Biochemist: How does a minibinder grip a site made of small hydrophobic side chains, exposed loop backbone and scattered charges? That is the problem posed by this bacterial RidA family protein.

Target: MQRVQSGRPLEKQIGFSRVVVAGDLVAVSGCAPTNPDGSSAGGDDPYEQARACLEVIKTALETAGAGLEDVYRTRMYILRAGDSKAVGRAHAEYFAGHPPASTMIVVKELLRPEWLVEIEADARVNLR

Starting binder: HVETPEEIDQRRRAAFFAVRRLRRKIKKLDSPAAKRQLEGPRGRLLELLRRKESGEPATNADEGAIAALEREVDAVVAAVEAANQ

In silico complex, binder last:
Amino acid sequence: MQRVQSGRPLEKQIGFSRVVVAGDLVAVSGCAPTNPDGSSAGGDDPYEQARACLEVIKTALETAGAGLEDVYRTRMYILRAGDSKAVGRAHAEYFAGHPPASTMIVVKELLRPEWLVEIEADARVNLR
Amino acid sequence: HVETPEEIDQRRRAAFFAVRRLRRKIKKLDSPAAKRQLEGPRGRLLELLRRKESGEPATNADEGAIAALEREVDAVVAAVEAANQ
Repeated sequence: MQRVQSGRPLEKQIGFSRVVVAGDLVAVSGCAPTNPDGSSAGGDDPYEQARACLEVIKTALETAGAGLEDVYRTRMYILRAGDSKAVGRAHAEYFAGHPPASTMIVVKELLRPEWLVEIEADARVNLR
Repeated sequence: HVETPEEIDQRRRAAFFAVRRLRRKIKKLDSPAAKRQLEGPRGRLLELLRRKESGEPATNADEGAIAALEREVDAVVAAVEAANQ
């Protein structure tokens, strides 16, 4: 099993990896809407926040030699039910032609007050 | 300088992910002719992945082979991109 760490202190403190590769399976940890420097992205716009999450997921997959086309499952955790269309639009754009199995649910809180959405993804790569 | 165990592990993880990225680069080519040209390189990439999954030790020769494969794959990708302009 191979792991990608991003070097963030929280990964050591909580014990998680950005990506885990187990044979054909590629698991991407929940991605908050962040810029490459770790600051929060997308402002107060749920569509832009969802795009930021999906860009972090895409980069994580590509580092591991996978892509969005390999994703078979997403889970979207949103703060407000009224944001579901905006988040869903971003998701539809990123997975055009490769729609995964998906879940979108409203949660009580995310870990920072500015975050409206967090997204996780699972992928499968047939290496043969 | 003698590499520490941690430095060796980091370098070998990076090599494993590089092999996976090269395999994907070949898979994404929009040229059946280029894919046929790269069947040999693709086979070598898959064998490197199989050996890693089976627990066989990576070697310095493996890293040299990966670098050579990267140059070969990148040259074919560049030619396809130029032709598709």

Structural biologist: It has to cover the nonpolar patches while finding partners for any polar groups it takes away from water. The structures and outcomes here are all computational predictions, not measurements. Each mutant is compared with the parent sequence, meaning the best design so far.

Biochemist: Start with L46E, in the binder's second helix.

Structural biologist: Leu46 rests against target Leu127. Predicted binding is greatly reduced, and no reliable bound arrangement emerges. In this parent, a carboxylate is probably a poor replacement for that hydrophobic contact.

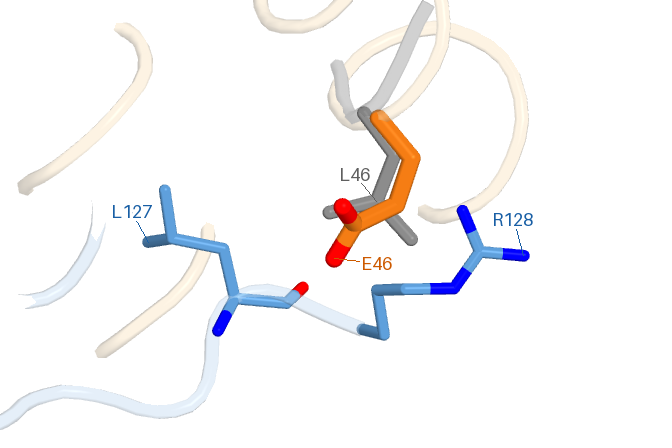
L46E laid onto the parent's pose near target Leu127 and Arg128, with the old side chain gray, the new one orange and target residues blue. Dashes in these pictures mark polar contacts in a single prediction; the discussion ignores those that don't recur across predictions.

Biochemist: What about R20M, in the first helix?

Structural biologist: Arg20 hydrogen-bonds to the backbone of target Ala64. The substitution is predicted to be harmless but offers no gain, so the parent stays. Met20 lies against target Leu127, and binder Lys27 gains a salt bridge to target Asp70, perhaps offsetting the lost bond.

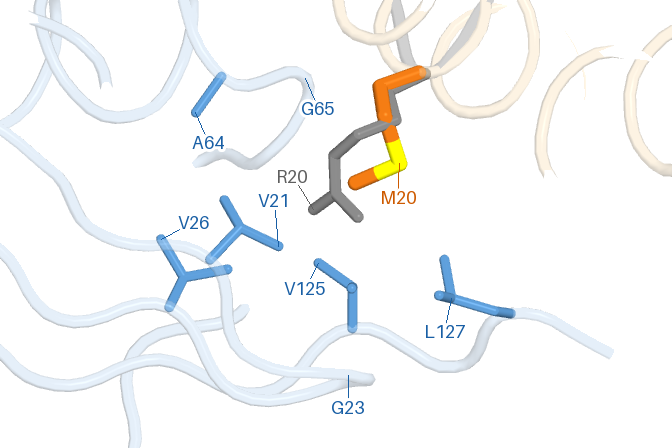
R20M among target Val21, Ala64 and Leu127.

Biochemist: And R21H next door?

Structural biologist: Arg21 leans on target Thr63 and hydrogen-bonds to its backbone. This mutant is predicted to bind far more weakly. It has no dependable pose, but histidine may be too short to reach that backbone.

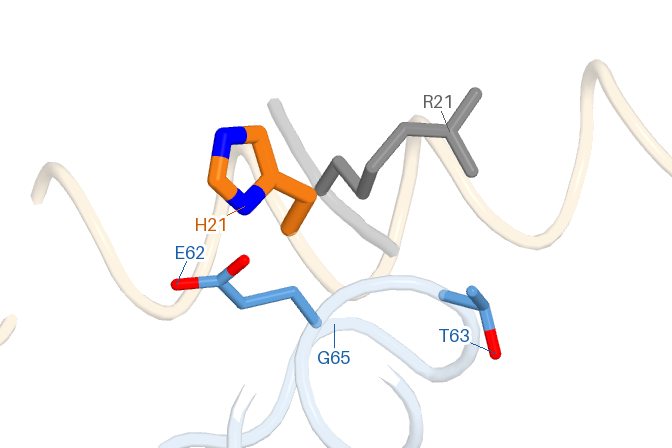
R21H beside target Glu62, Thr63 and Gly65.

Biochemist: How does F16Q+K28W fare?

Structural biologist: In the first helix, Phe16 contacts target Gln2, while Lys28 only grazes target Glu69. The pair is predicted to be very harmful. With no trustworthy complex, I cannot separate losing one ring from adding another.

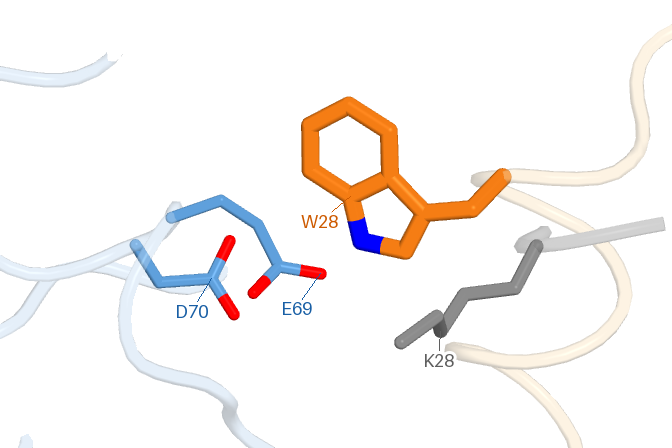
K28W near target Glu69 and Asp70.

Biochemist: What happens with F17Q+L46Y?

Structural biologist: Phe17 covers target Gln2, Arg3, Val4, Val21 and Ala64, and Leu46 meets target Leu127. Predicted binding falls sharply, leaving the binder's placement uncertain. Glutamine may cover that patch poorly, though the bulkier Tyr46 could also be responsible.

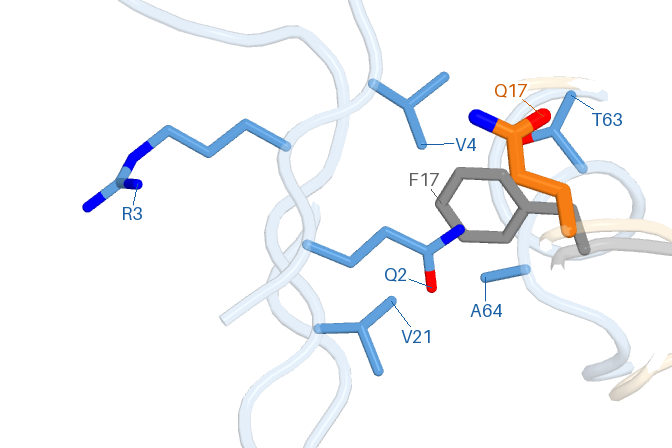
F17Q with target Gln2, Arg3, Val4, Val21 and Ala64.

Biochemist: And K28R+L46P?

Structural biologist: These replace the lysine skimming target Glu69 and the leucine on target Leu127. Much weaker binding is predicted, without a credible pose. I suspect proline disrupts the second helix, since arginine preserves the charge, but neither substitution is isolated.

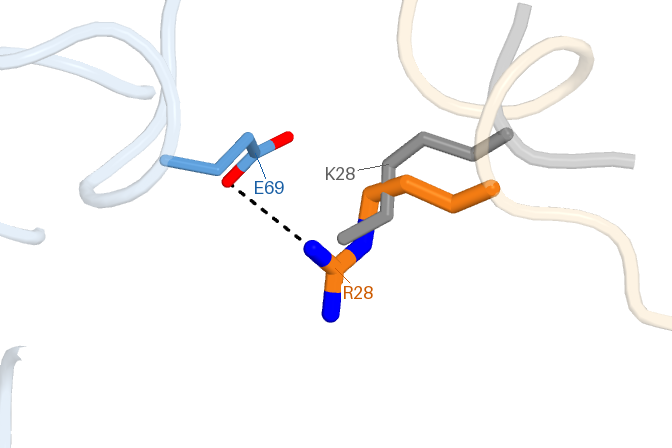
K28R beside target Glu69.

Biochemist: What does R24V do?

Structural biologist: Arg24, on the first helix, lies over target Gly65 and Ala66, bonds to the Ala66 backbone and forms a salt bridge with Glu69. Valine is predicted to be very harmful, and no convincing complex results. It probably lacks both the reach and the polar groups to engage this loop.

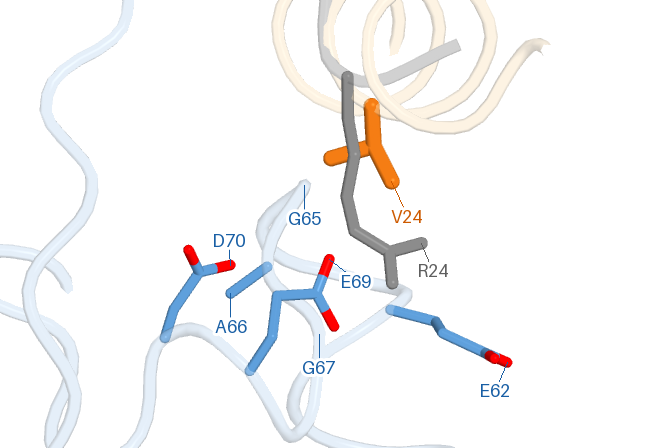
R24V near target Gly65, Ala66 and Glu69.

Biochemist: What about R24Y+L46E?

Structural biologist: That changes the same loop-binding arginine and the leucine on target Leu127. Predicted binding is improved, and this becomes the parent sequence. Tyr24 spreads across target Gly65, Ala66, Gly67, Asp70, Val125 and Leu127, hydrogen-bonding to the Gly67 backbone, Glu69 and Asp70. Binder Lys28 gains a salt bridge to target Glu69. Glu46 has no lasting contact, and binder Leu49 leaves target Leu127.

Because L46E alone is predicted to be harmful, the tyrosine accounts for the rescue. Its flat ring likely suits a glycine-rich loop, where few side chains obstruct a close approach.

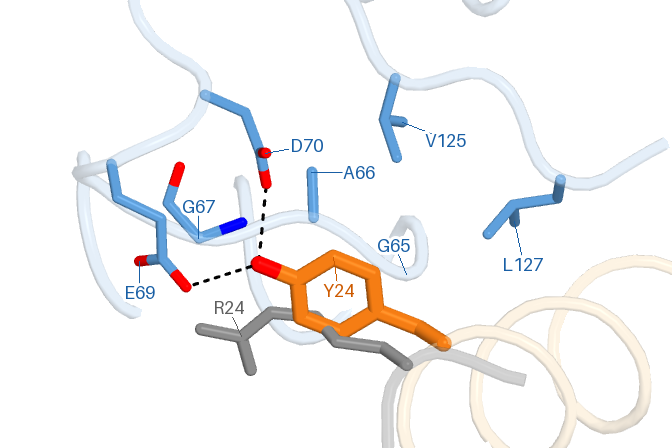
R24Y among target Gly65, Gly67, Glu69, Asp70, Val125 and Leu127.

Biochemist: From that parent, how does F16V+R42K do?

Structural biologist: Phe16 now touches target Gln2 and Val21, and Arg42, on the second helix, bonds to the backbone of target Arg128. Predicted binding is greatly reduced, with no reliable geometry. Both replacements are shorter, so either might fail to reach its partner.

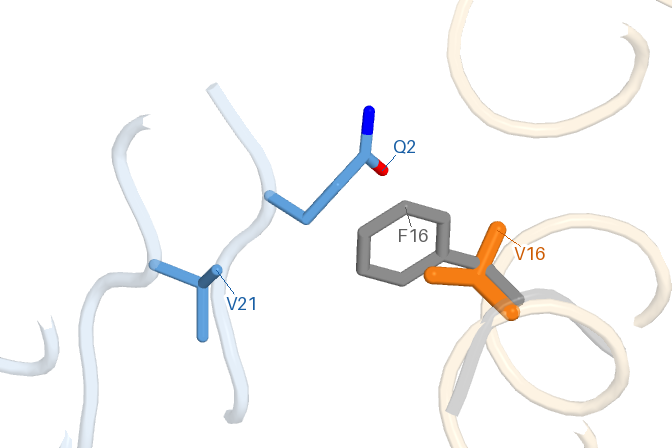
F16V laid onto the parent's pose beside target Gln2 and Val21.

Biochemist: And R23W+Y24V?

Structural biologist: Arg23 contacts target Leu127 and bonds to its backbone, while Tyr24 spans the loop. Together the substitutions are predicted to be very harmful. Trp23 still meets target Leu127, but Val24 touches only target Gly65 and Val125, and both positions lose their hydrogen bonds. Poorer loop coverage would fit the earlier valine result, although tryptophan may contribute.

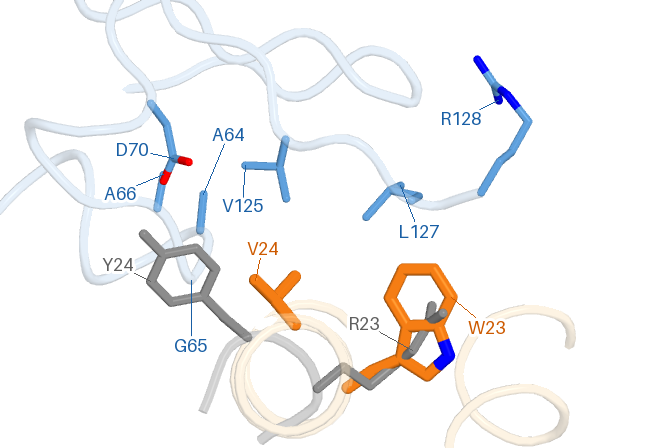
R23W+Y24V with target Gly65, Asp70, Val125 and Leu127.

Biochemist: What comes of Y24F+R42Y?

Structural biologist: Tyr24 hydrogen-bonds to target Gly67, Glu69 and Asp70, and Arg42 to target Arg128. The mutant is predicted to bind far more weakly and cannot be placed with confidence. Losing either the hydroxyl at 24 or the guanidinium at 42 could explain that.

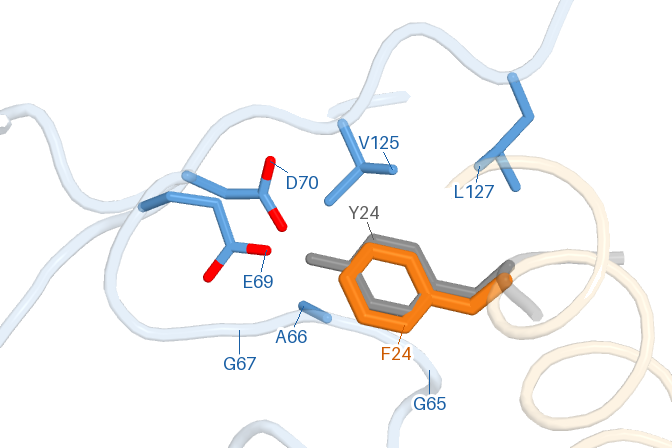
Y24F near target Gly67, Glu69 and Asp70.

Biochemist: And Y24F+E53Q?

Structural biologist: Here the same tyrosine changes along with Glu53, a second-helix residue that just brushes target Gln2. Predicted binding again drops steeply. The binder adopts a different pose, with Phe24 on target Glu62, Gly65 and Ala66, and Gln53 at the fringe of target Asn126, Leu127 and Arg128. Both phenylalanine mutants suggest that the hydroxyl holds the ring in position, though each carries a second substitution.

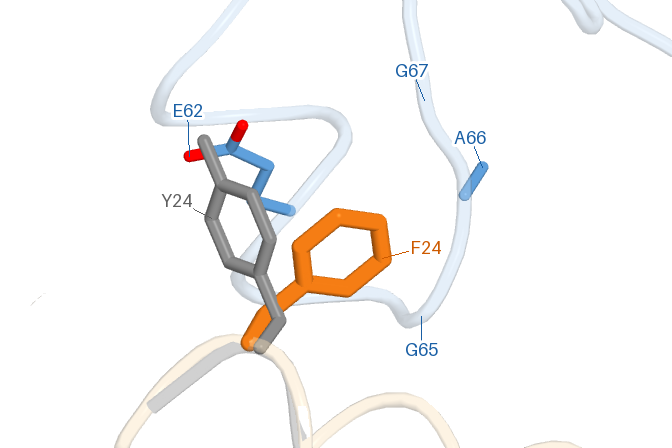
Y24F with the parent binder laid onto the new pose, near target Glu62, Gly65, Ala66 and Gly67.

Biochemist: How about E46L+R50D?

Structural biologist: Neither Glu46 nor Arg50, both on the second helix, holds a persistent target contact. The pair is predicted to be helpful and is carried forward. The restored Leu46 lies against target Arg128, and Asp50 forms a salt bridge with it. Arginine offers both a nonpolar stem and a charged tip, so either substitution, or both, may supply the gain.

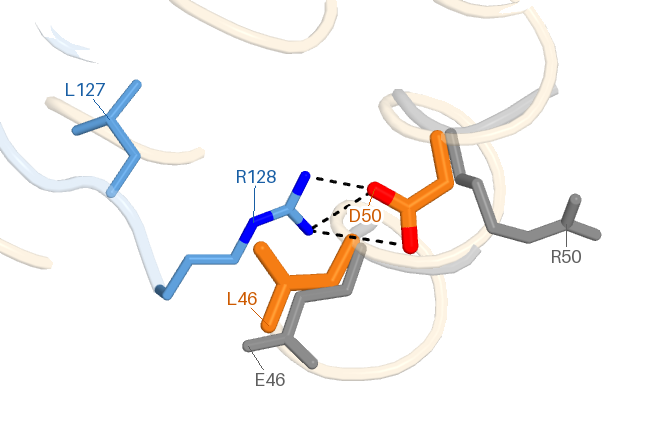
E46L+R50D beside target Leu127 and Arg128.

Biochemist: What does F16D+L46E do to that parent?

Structural biologist: Phe16 sits on target Gln2 and Val21, and Leu46 on target Arg128. The prediction is much weaker binding, with no well-defined complex. Carboxylates are costly to strip of water, which may matter at either contact. Since an earlier parent accommodates Glu46, I suspect Asp16 more.

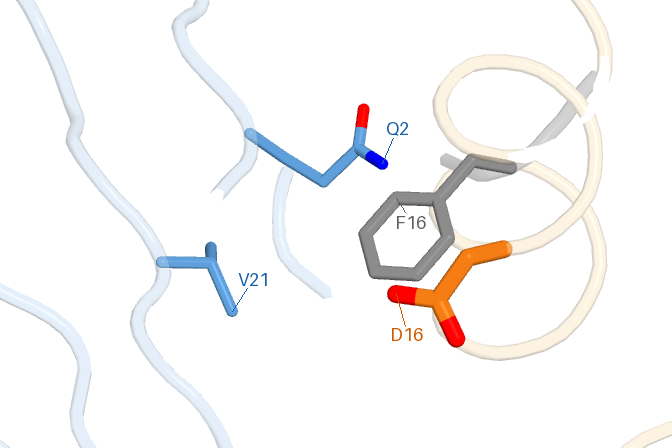
F16D near target Gln2 and Val21.

Biochemist: And R23L?

Structural biologist: Arg23 lies against target Leu127 and bonds to its backbone. This mutant is predicted to bind more tightly and becomes the parent sequence. Leu23 keeps the packing, while binder Arg42 picks up a hydrogen bond to that backbone. Leucine probably makes a better nonpolar partner, with the backbone still satisfied.

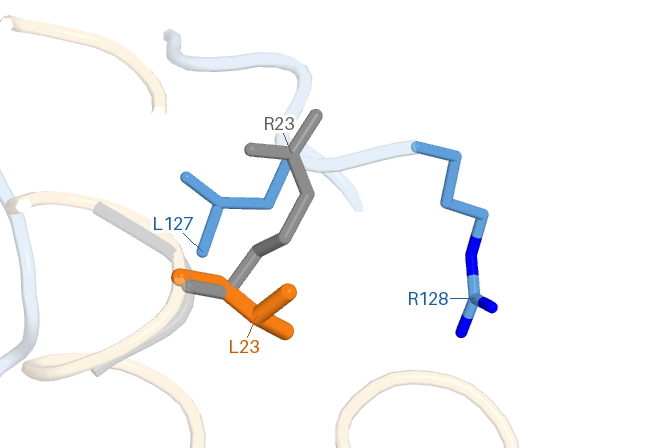
R23L beside target Leu127 and Arg128.

Biochemist: What about R20K?

Structural biologist: In this parent, Arg20 touches target Val21 and Leu127 and bonds to the Ala64 backbone. Predicted binding is reduced, so arginine stays. Lys20 keeps the bond and the Leu127 contact but loses Val21. That lost packing may be the cost, which would fit methionine being tolerated in the starting design, where Arg20 lacks that contact.

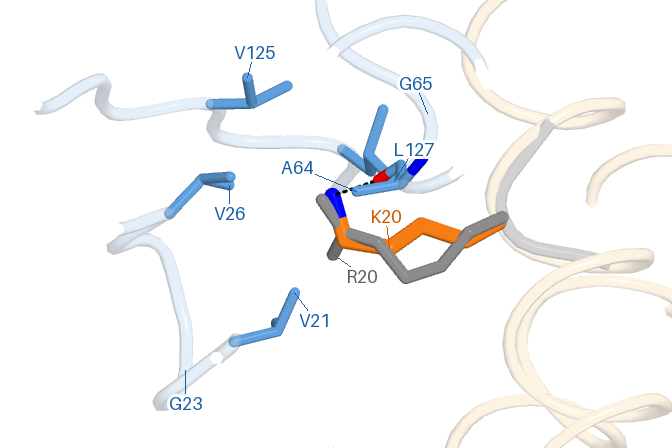
R20K among target Val21, Ala64 and Leu127.

Biochemist: Which design ranks highest overall?

Structural biologist: The one carrying R23L+R24Y+R50D, which is predicted to bind far more tightly than the start.

Its sequence: HVETPEEIDQRRRAAFFAVRRLLYKIKKLDSPAAKRQLEGPRGRLLELLDRKESGEPATNADEGAIAALEREVDAVVAAVEAANQ

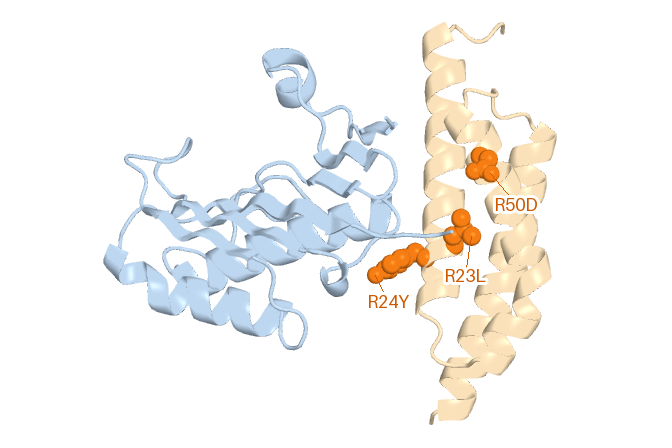
The whole final complex, with the target pale blue, the binder pale orange and the side chains of R23L+R24Y+R50D as orange spheres.

Biochemist: So what does this target want from a binder?

Structural biologist: The predictions favor a first helix that combines broad packing with hydrogen bonds to backbone. Binder Phe16 and Phe17 cover the target strands around Gln2 and Val21, while binder Arg20 and Arg21 reach the backbone of target Ala64 and Thr63. Tyrosine at binder position 24 supplies a ring for the glycine-rich loop and a hydroxyl for target Gly67 and Asp70. Binder Leu23 meets target Leu127, and binder Lys28 pairs with target Glu69. On the second helix, they favor surrounding target Arg128, with Arg42 at its backbone, a nonpolar residue at 46 and an acid at 50.

They disfavor valine at binder position 24, histidine at 21 and lysine at 20, and glutamate at 46 is tolerated only alongside Tyr24. Removing the rings at 16 or 17, dropping the hydroxyl at 24, replacing Arg42 or putting proline in the second helix also looks unfavorable, though that evidence comes only from paired substitutions.